Minibinder design against a NifU family Fe-S cluster assembly protein

The starting design was a 64-residue minibinder with three helices, two of which lay against the target, a SUF system NifU family Fe-S cluster assembly protein from candidate-phyla bacteria. All structures and outcomes here were predicted by computation, and none was measured at the bench.

Target sequence: MNSIYQEIILEHYKNPHNFGTIKDPTKKTSAANPLCGDEIEIAILFKKNKVEEIKFKGRGCAISQASASILTDFVLGKVKDDLKKLDKDFMIKLLGIELGPNRIKCALLSLEALHKLIV

Starting binder: GPRSREEVTRFIRRLVREALRRFESLDEAFIYVLLRLEDNGLAGRRFLEIFAETWRRVVERVSQ

Predicted structure:
Amino acid sequence: MNSIYQEIILEHYKNPHNFGTIKDPTKKTSAANPLCGDEIEIAILFKKNKVEEIKFKGRGCAISQASASILTDFVLGKVKDDLKKLDKDFMIKLLGIELGPNRIKCALLSLEALHKLIV
Amino acid sequence: GPRSREEVTRFIRRLVREALRRFESLDEAFIYVLLRLEDNGLAGRRFLEIFAETWRRVVERVSQ
């Protein structure tokens, strides 16, 4: 593999970062893709308006799982208000690989769950 | 039954060749193989390591 992004995706699928639960989270949300049964839950702990801890769990294809792992790594330590700026184009750029149209939904599931946290 | 490293590698090489015929994008081909491994119950760390190594070899050969 000559693409660093392919290697990053594979590593996050093999050894997901931030997989698990938070005992007393500030907020917890979920998103599901009813067409394939994928489901991602994100729990987040905010302190001083920053992401102090973030965890995800769920079931889904390799792309949805790796995307959640990569996204949660990115948002750790970020300011809460900056999370509002994360969109589809950001997520695609963060993954850094070309996704076919059938895989974009998988890649965006964790972002959808994160958006629900921003109220 | 139990699958040897050689059998798994041969299977993965077939998937990679199929993916490269089907997709012009190396990224789409990579995703295709990864998802086919998952569907076949070959998404354990051992199998993914074999996939990573096989993929590197094939891509390096095509790129040269």
């Amino acid at each position: 593999m000559n693409s660093i992004y392919q290697e990053i995706i594979l590593e996050h699928y093999k050894n997901p970062h931030n997989f698990g639960t938070i005992k007393d989270p500030t907020k917890k949300t979920s998103a599901a893709n009813p067409l394939c049964g994928d489901e991602i839950e994100i729990a987040i702990l905010f302190k001083k308006n920053k992401v102090e801890e973030i965890k995800f769990k769920g079931r889904g294809c390799a792309i949805s799982q790796a995307s959640a792992s990569i996204l949660t790594d990115f948002v750790l330590g970020k300011v809460k208000d900056d999370l509002k700026k994360l969109d589809k184009d950001f997520m695609i750029k963060l993954l850094g690989i070309e996704l076919g149209p059938n895989r974009i939904k998988c890649a965006l599931l964790s972002l959808e769950a994160l958006h629900k946290l921003i109220v | 039954g139990p699958r040897s490293r050689e059998e798994v590698t041969r299977f993965i090489r077939r998937l990679v060749r199929e993916a490269l015929r089907r997709f012009e994008s190396l990224d789409e081909a990579f995703i295709y193989v990864l998802l086919r491994l998952e569907d076949n119950g070959l998404a354990g760390r051992r199998f993914l390591e074999i996939f990573a190594e096989t993929w590197r070899r094939v891509v390096e050969r095509v790129s040269q």

The binder's second helix placed I31 against target I63, I97 and R103, and L34 against target Y13 and A62. Its third helix ran along target Q6, L10, Y13 and K14. Each mutant was made from the running best, initially this design, and compared with it. All mutations were in the binder.

1. L34→G, L35→Y, E38→N and E49→N were strongly disfavored by the calculation, and no reliable pose emerged. Glycine removed the side chain that had covered target Y13 and A62, and it tends to loosen helices. Tyrosine added bulk beside target R103, while asparagine shortened the residue that had hydrogen-bonded to target Y13 and A62.

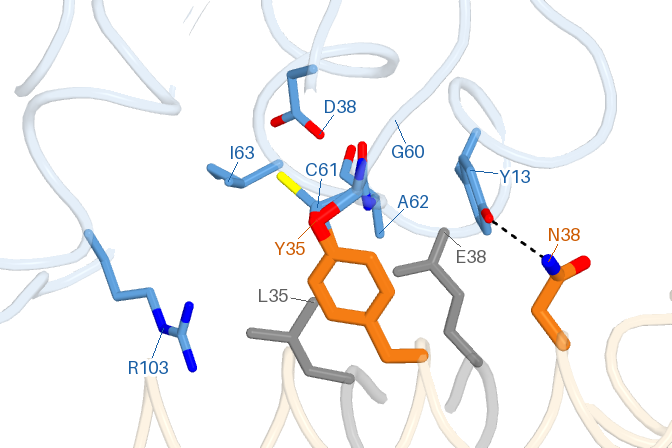
E38→N and L35→Y near target Y13, A62 and R103, with old side chains gray, new ones orange and target residues blue. In every panel, a dashed line is a polar contact in that particular model; the description keeps to bonds found in a majority of the models.

2. The mutant with D27→R, E28→D, A52→G and R56→Y ranked far lower and could not be placed with confidence. Binder D27 had hydrogen-bonded to target Q6 and the backbone of target E98, a short-range role that a long, positive arginine would probably fill poorly. The other mutations may have contributed.

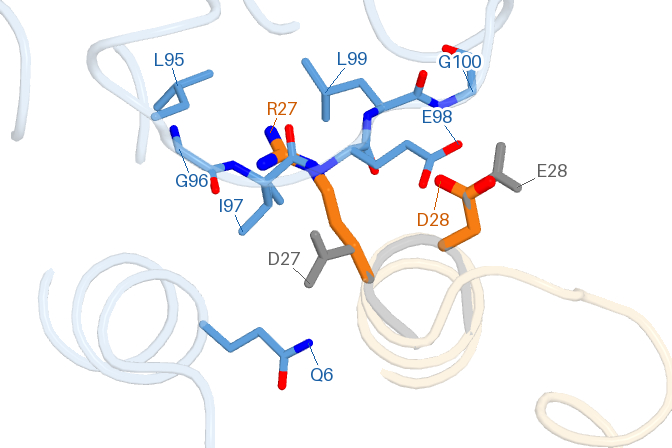
D27→R and E28→D, overlaid on the earlier pose, near target Q6, I97 and E98.

3. With E38→W, A43→Y and E60→Q, the modelled interaction became much weaker and the pose uncertain. Binder E38 and A43 had both touched target Y13, so large rings at these positions may have crowded it. Binder E60 had made no lasting contact.

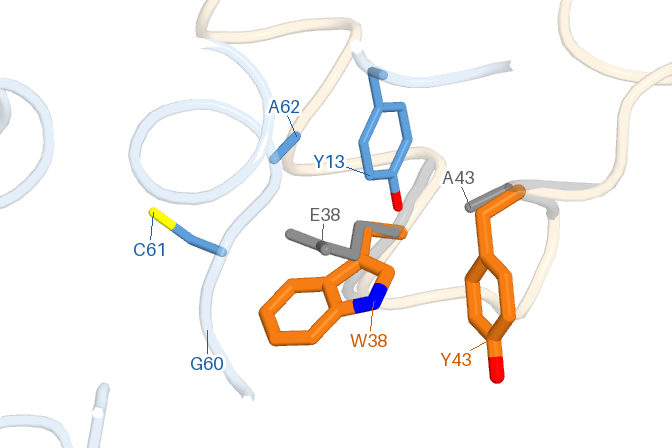
E38→W and A43→Y, overlaid on the earlier pose, near target Y13 and A62.

4. I31→D, L35→I and E60→L ranked lower. Binder D31 formed a salt bridge with target R103 but gave up the packing on target I63 and I97, suggesting that a charge pair was poor compensation for nonpolar contact here. Binder I35 still touched target R103, and L60 stayed clear. Hydrogen bonds from binder S25 and E28 to the target's E98–G100 loop also disappeared.

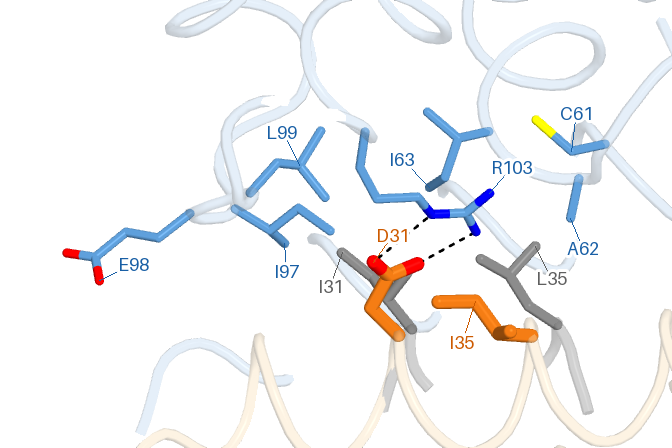
I31→D and L35→I near target I63, I97 and R103.

5. F30→L, I31→V and E38→R were predicted to destabilize the complex greatly, leaving no dependable pose. The first two shrank side chains that had rested on target Q6 and the I63/I97 patch. The third reversed a charge beside target Y13 and A62. Their effects could not be separated.

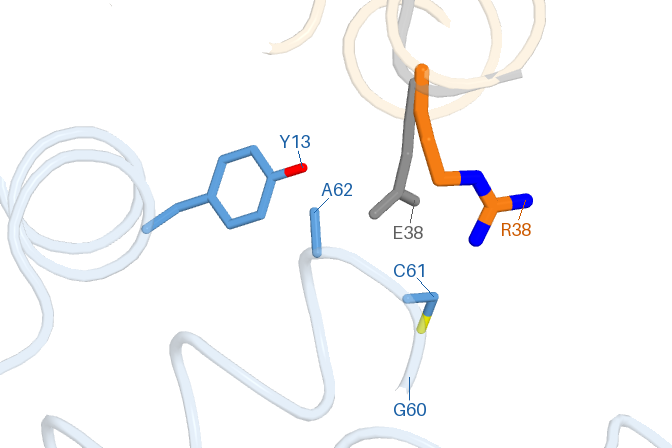
E38→R, overlaid on the earlier pose, near target Y13, C61 and A62.

6. L26→V with F30→Q ranked far lower, with no trustworthy placement. Binder L26 had only grazed target Q6, whereas F30 had packed against it. Replacing that ring with a polar amide may have cost both interface packing and support for the binder's fold.

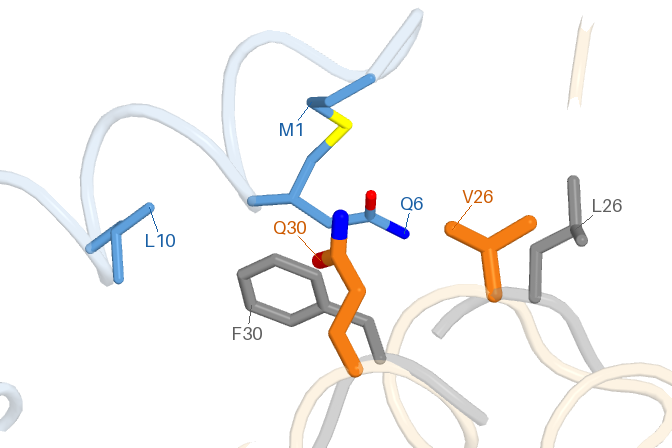
F30→Q and L26→V, overlaid on the earlier pose, near target Q6 and L10.

7. L35→D, D39→R, E49→D and R56→K were favored by the calculation, and this mutant became the running best. Where leucine had simply leaned on target R103, binder D35 formed a salt bridge with it and hydrogen-bonded to the backbone of target A62, a bond that binder E38 lost. Binder D49 turned a glancing contact with target K14 into a salt bridge, K56 packed on target N2, and R39 made no stable contact. Pairing acids with the target's positive charges plausibly explained the gain.

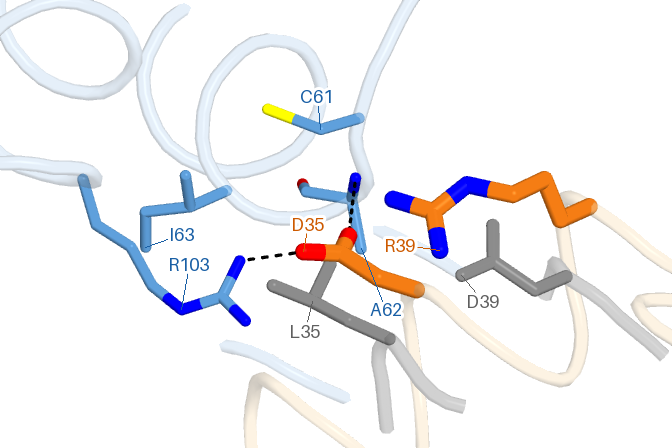
L35→D and D39→R near target A62 and R103.

8. The calculation strongly disfavored A43→W, A52→F and V59→L. Binder F52 gained packing on target E7 and L10, and L59 reached target S3, but W43 only brushed target Y13. Binder I31 lost target I63, and E38 lost its hydrogen bond to target Y13. The added bulk may have shifted the binder off its central contacts.

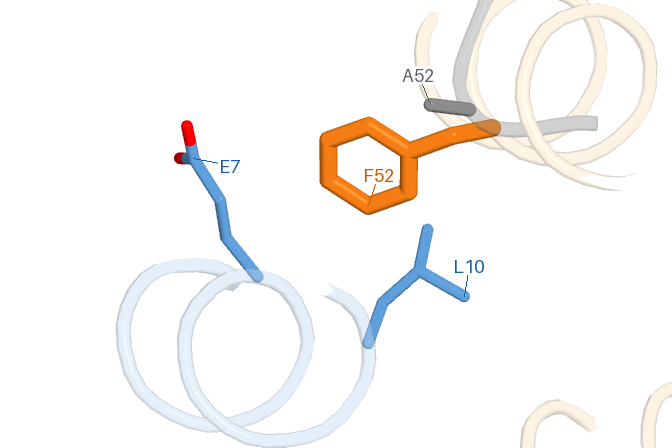
A52→F near target E7 and L10.

9. I31→L and A52→G ranked higher and were carried forward. Leucine kept the same partners, target I63, I97 and R103, and glycine, like alanine, hardly touched target L10. Elsewhere, binder E28 gained a salt bridge to target R103 and K56 packed on target E7, while E38 lost its bond to target Y13. A small adjustment in seating may have helped, as the mutated residues' own contacts did not explain the result.

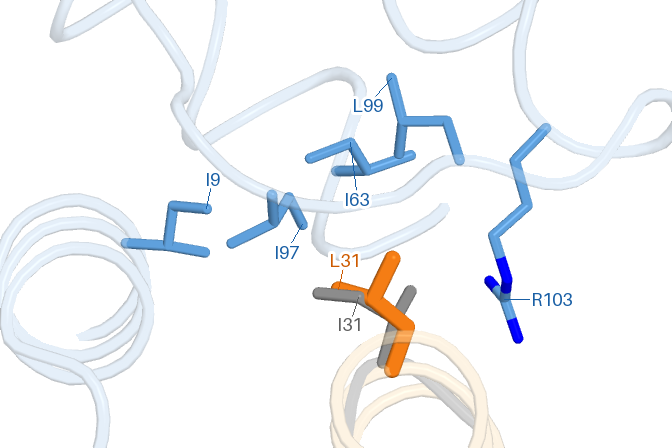
I31→L near target I63, I97 and R103.

10. L31→F, Y32→W, D35→N and V59→G made the modelled interaction much weaker. Binder F31 additionally reached target I9 and L99, but neutral N35 lost the salt bridge to target R103. Binder W32 remained marginal, G59 was out of contact, and S25 no longer bonded to target E98. The lost charge or an oversized ring could have outweighed the wider packing.

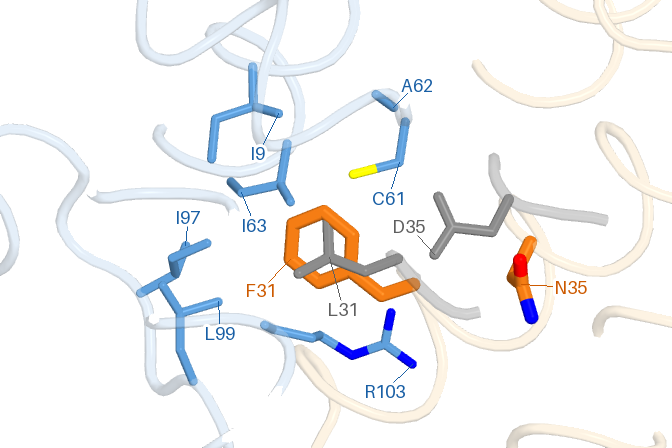
L31→F and D35→N near target I9, I63, L99 and R103.

11. D27→N, F51→A and W55→K ranked far lower and yielded no credible pose. Binder D27 and W55 had both hydrogen-bonded to target Q6, and F51 had covered target L10. Disturbing both partners of that glutamine while removing two rings probably undermined this end of the interface.

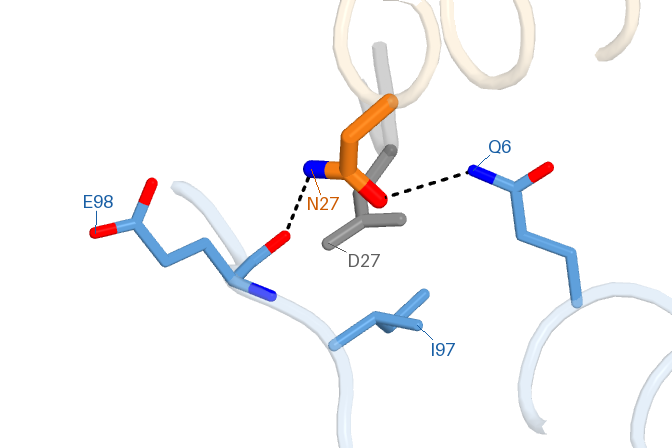
D27→N near target Q6, I97 and E98.

12. S4→T and E6→A left the ranking essentially unchanged, and the running best was kept. Both lay near the binder's N-terminus and had no lasting target contact before or after.

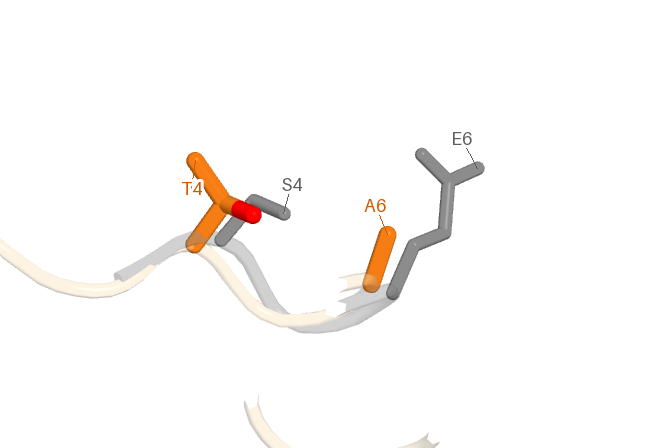
S4→T and E6→A, with no target residue close enough to draw.

13. A43→M, D49→N and K56→Y were predicted to destabilize the complex. Binder N49 kept only a hydrogen bond to target K14, and Y56 traded lysine's salt bridge with target E7 for contact with target N2. Binder M43 merely skimmed target Y13, where alanine had packed. Losing the charge pairs was a likely cost.

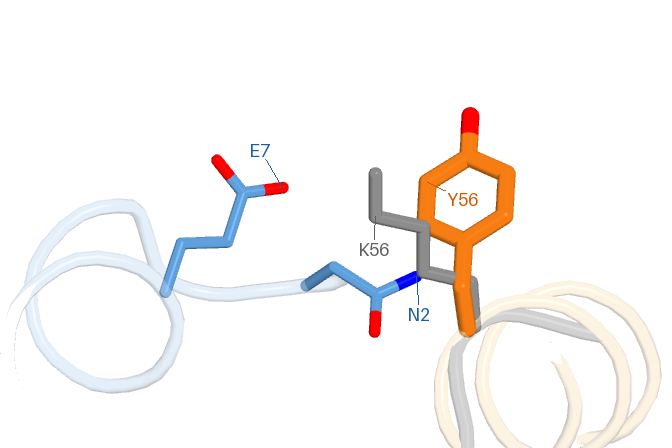
K56→Y near target N2 and E7.

14. The combination of S25→H, E28→Y, W55→L and K56→N was strongly disfavored. Binder H25 and Y28 packed on target E98, replacing hydrogen bonds to that loop and the salt bridge to target R103. Binder L55 still touched target Q6 but could not hydrogen-bond to it, and N56 bonded to target E7 without a charge. Extra packing by binder F30 apparently did not offset these polar losses.

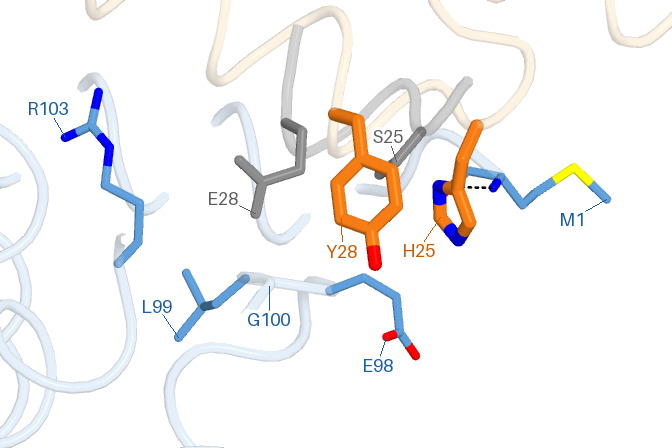
E28→Y and S25→H near target E98, G100 and R103.

15. With R36→E, E38→P and R45→K, the modelled interaction got stronger, giving a new running best. Binder K45 kept the hydrogen bond to target N15 and added packing on target K14. Binder E38 had by then become marginal, and neither P38 nor E36 made steady contact. Binder D35 gained target C61, while A43 left target Y13. Proline may have reshaped the end of the second helix, though no mutation was isolated.

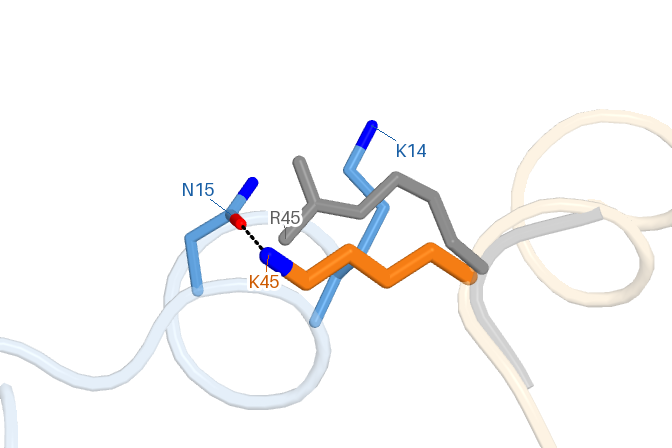
R45→K near target K14 and N15.

16. E28→Q and F51→A ranked about level with the running best and were not kept. Binder Q28 lost the salt bridge to target R103 but hydrogen-bonded to target E98 and packed on target L99 and G100. Binder A51 no longer reached target L10, which L34 now touched. These replacement contacts may have balanced the losses.

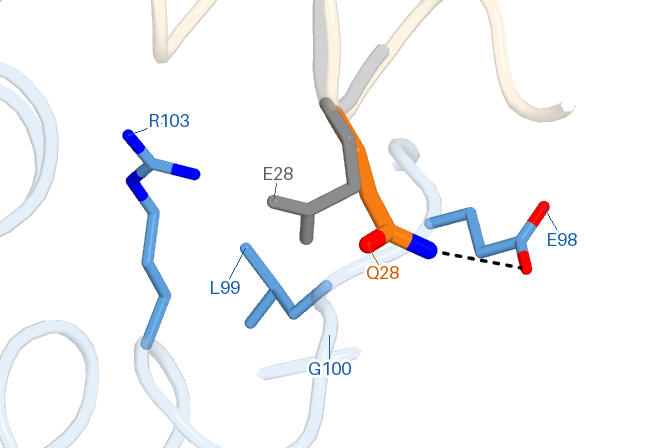
E28→Q near target E98, L99, G100 and R103.

17. L31→V, L34→V, F51→Y and K56→A were predicted to destabilize the complex severely, and the pose was unresolved. Valine is shorter than leucine and less suited to helices, so it may have underfilled the sites at target I63/I97 and Y13/A62. Tyrosine added a hydroxyl near target L10, and alanine removed the charge facing target E7.

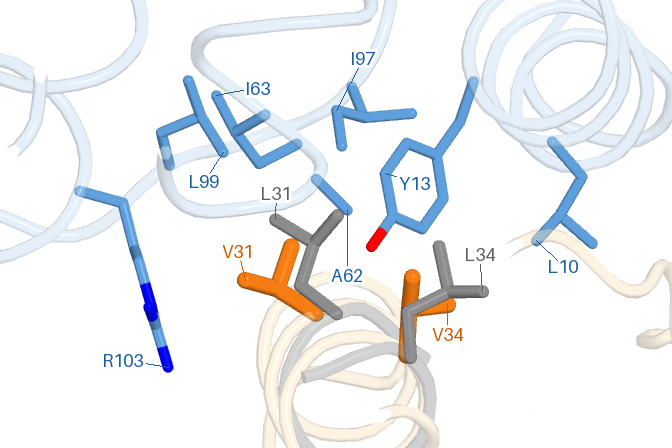
L31→V and L34→V near target Y13, A62, I63 and I97.

18. L34→Y and D49→Q ranked far lower, with no convincing pose. Tyrosine may have been too large for leucine's place against target Y13 and A62, and glutamine could not keep the salt bridge to target K14.

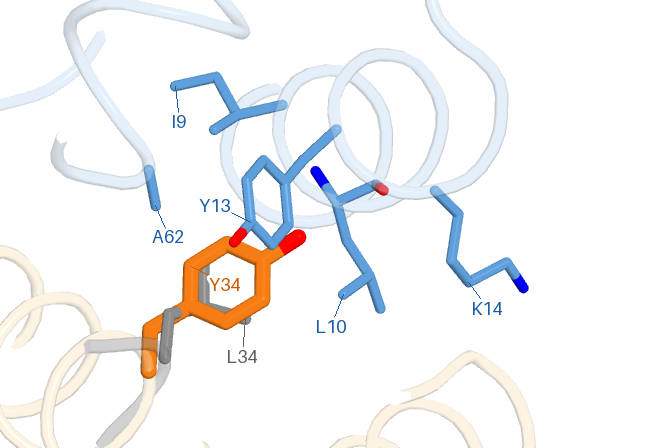
L34→Y near target L10, Y13 and A62.

19. V8→A, R14→A, K45→P and V62→L made no appreciable difference to the ranking and were not kept. Binder P45 still packed on target K14 but lost the hydrogen bond to target N15, suggesting that this bond was dispensable. The other positions stayed off the interface.

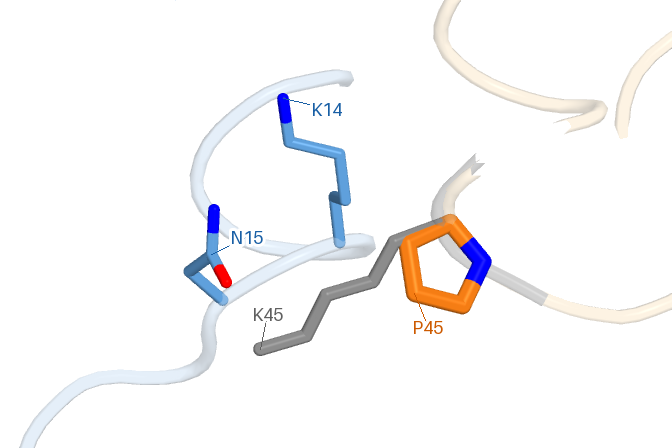
K45→P near target K14 and N15.

The best design overall was mutant 15, which included the mutations of mutants 7 and 9. It ranked far higher than the start and had a confidently predicted interface.

Final binder: GPRSREEVTRFIRRLVREALRRFESLDEAFLYVLDELPRNGLAGKRFLDIFGETWKRVVERVSQ

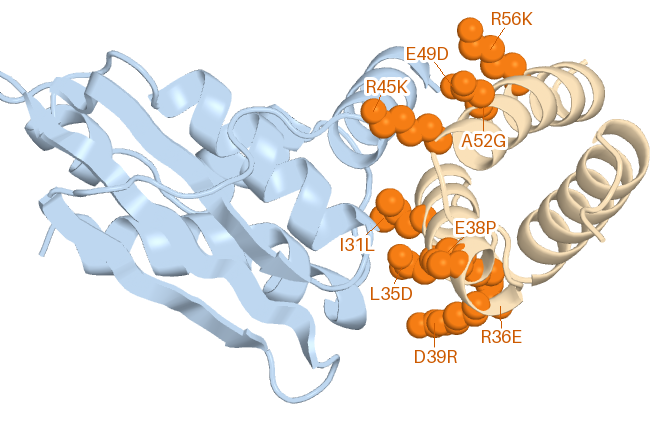
The final complex, with the target pale blue, the binder pale orange and side chains that differ from the start as orange spheres.

The predictions favored a closely fitting nonpolar center: leucine at binder 31 against target I63, I97 and R103, leucine at 34 against target Y13 and A62, and L48 along target L10, Y13 and K14. Around it they favored complementary charges, with binder D35 facing target R103, D49 facing target K14, and K56 facing target E7. Binder D27, F30 and W55 held target Q6, while S25, D27 and E28 hydrogen-bonded to the target's E98–G100 loop. Binder positions 28, 45 and 51 tolerated some change.

The calculation disfavored mutants with smaller or aromatic residues at binder 31 or 34, an acid at 31, bulk at 43, or no charge at 35, 49 or 56. Because mutations always came in groups, these preferences were inferred from combinations.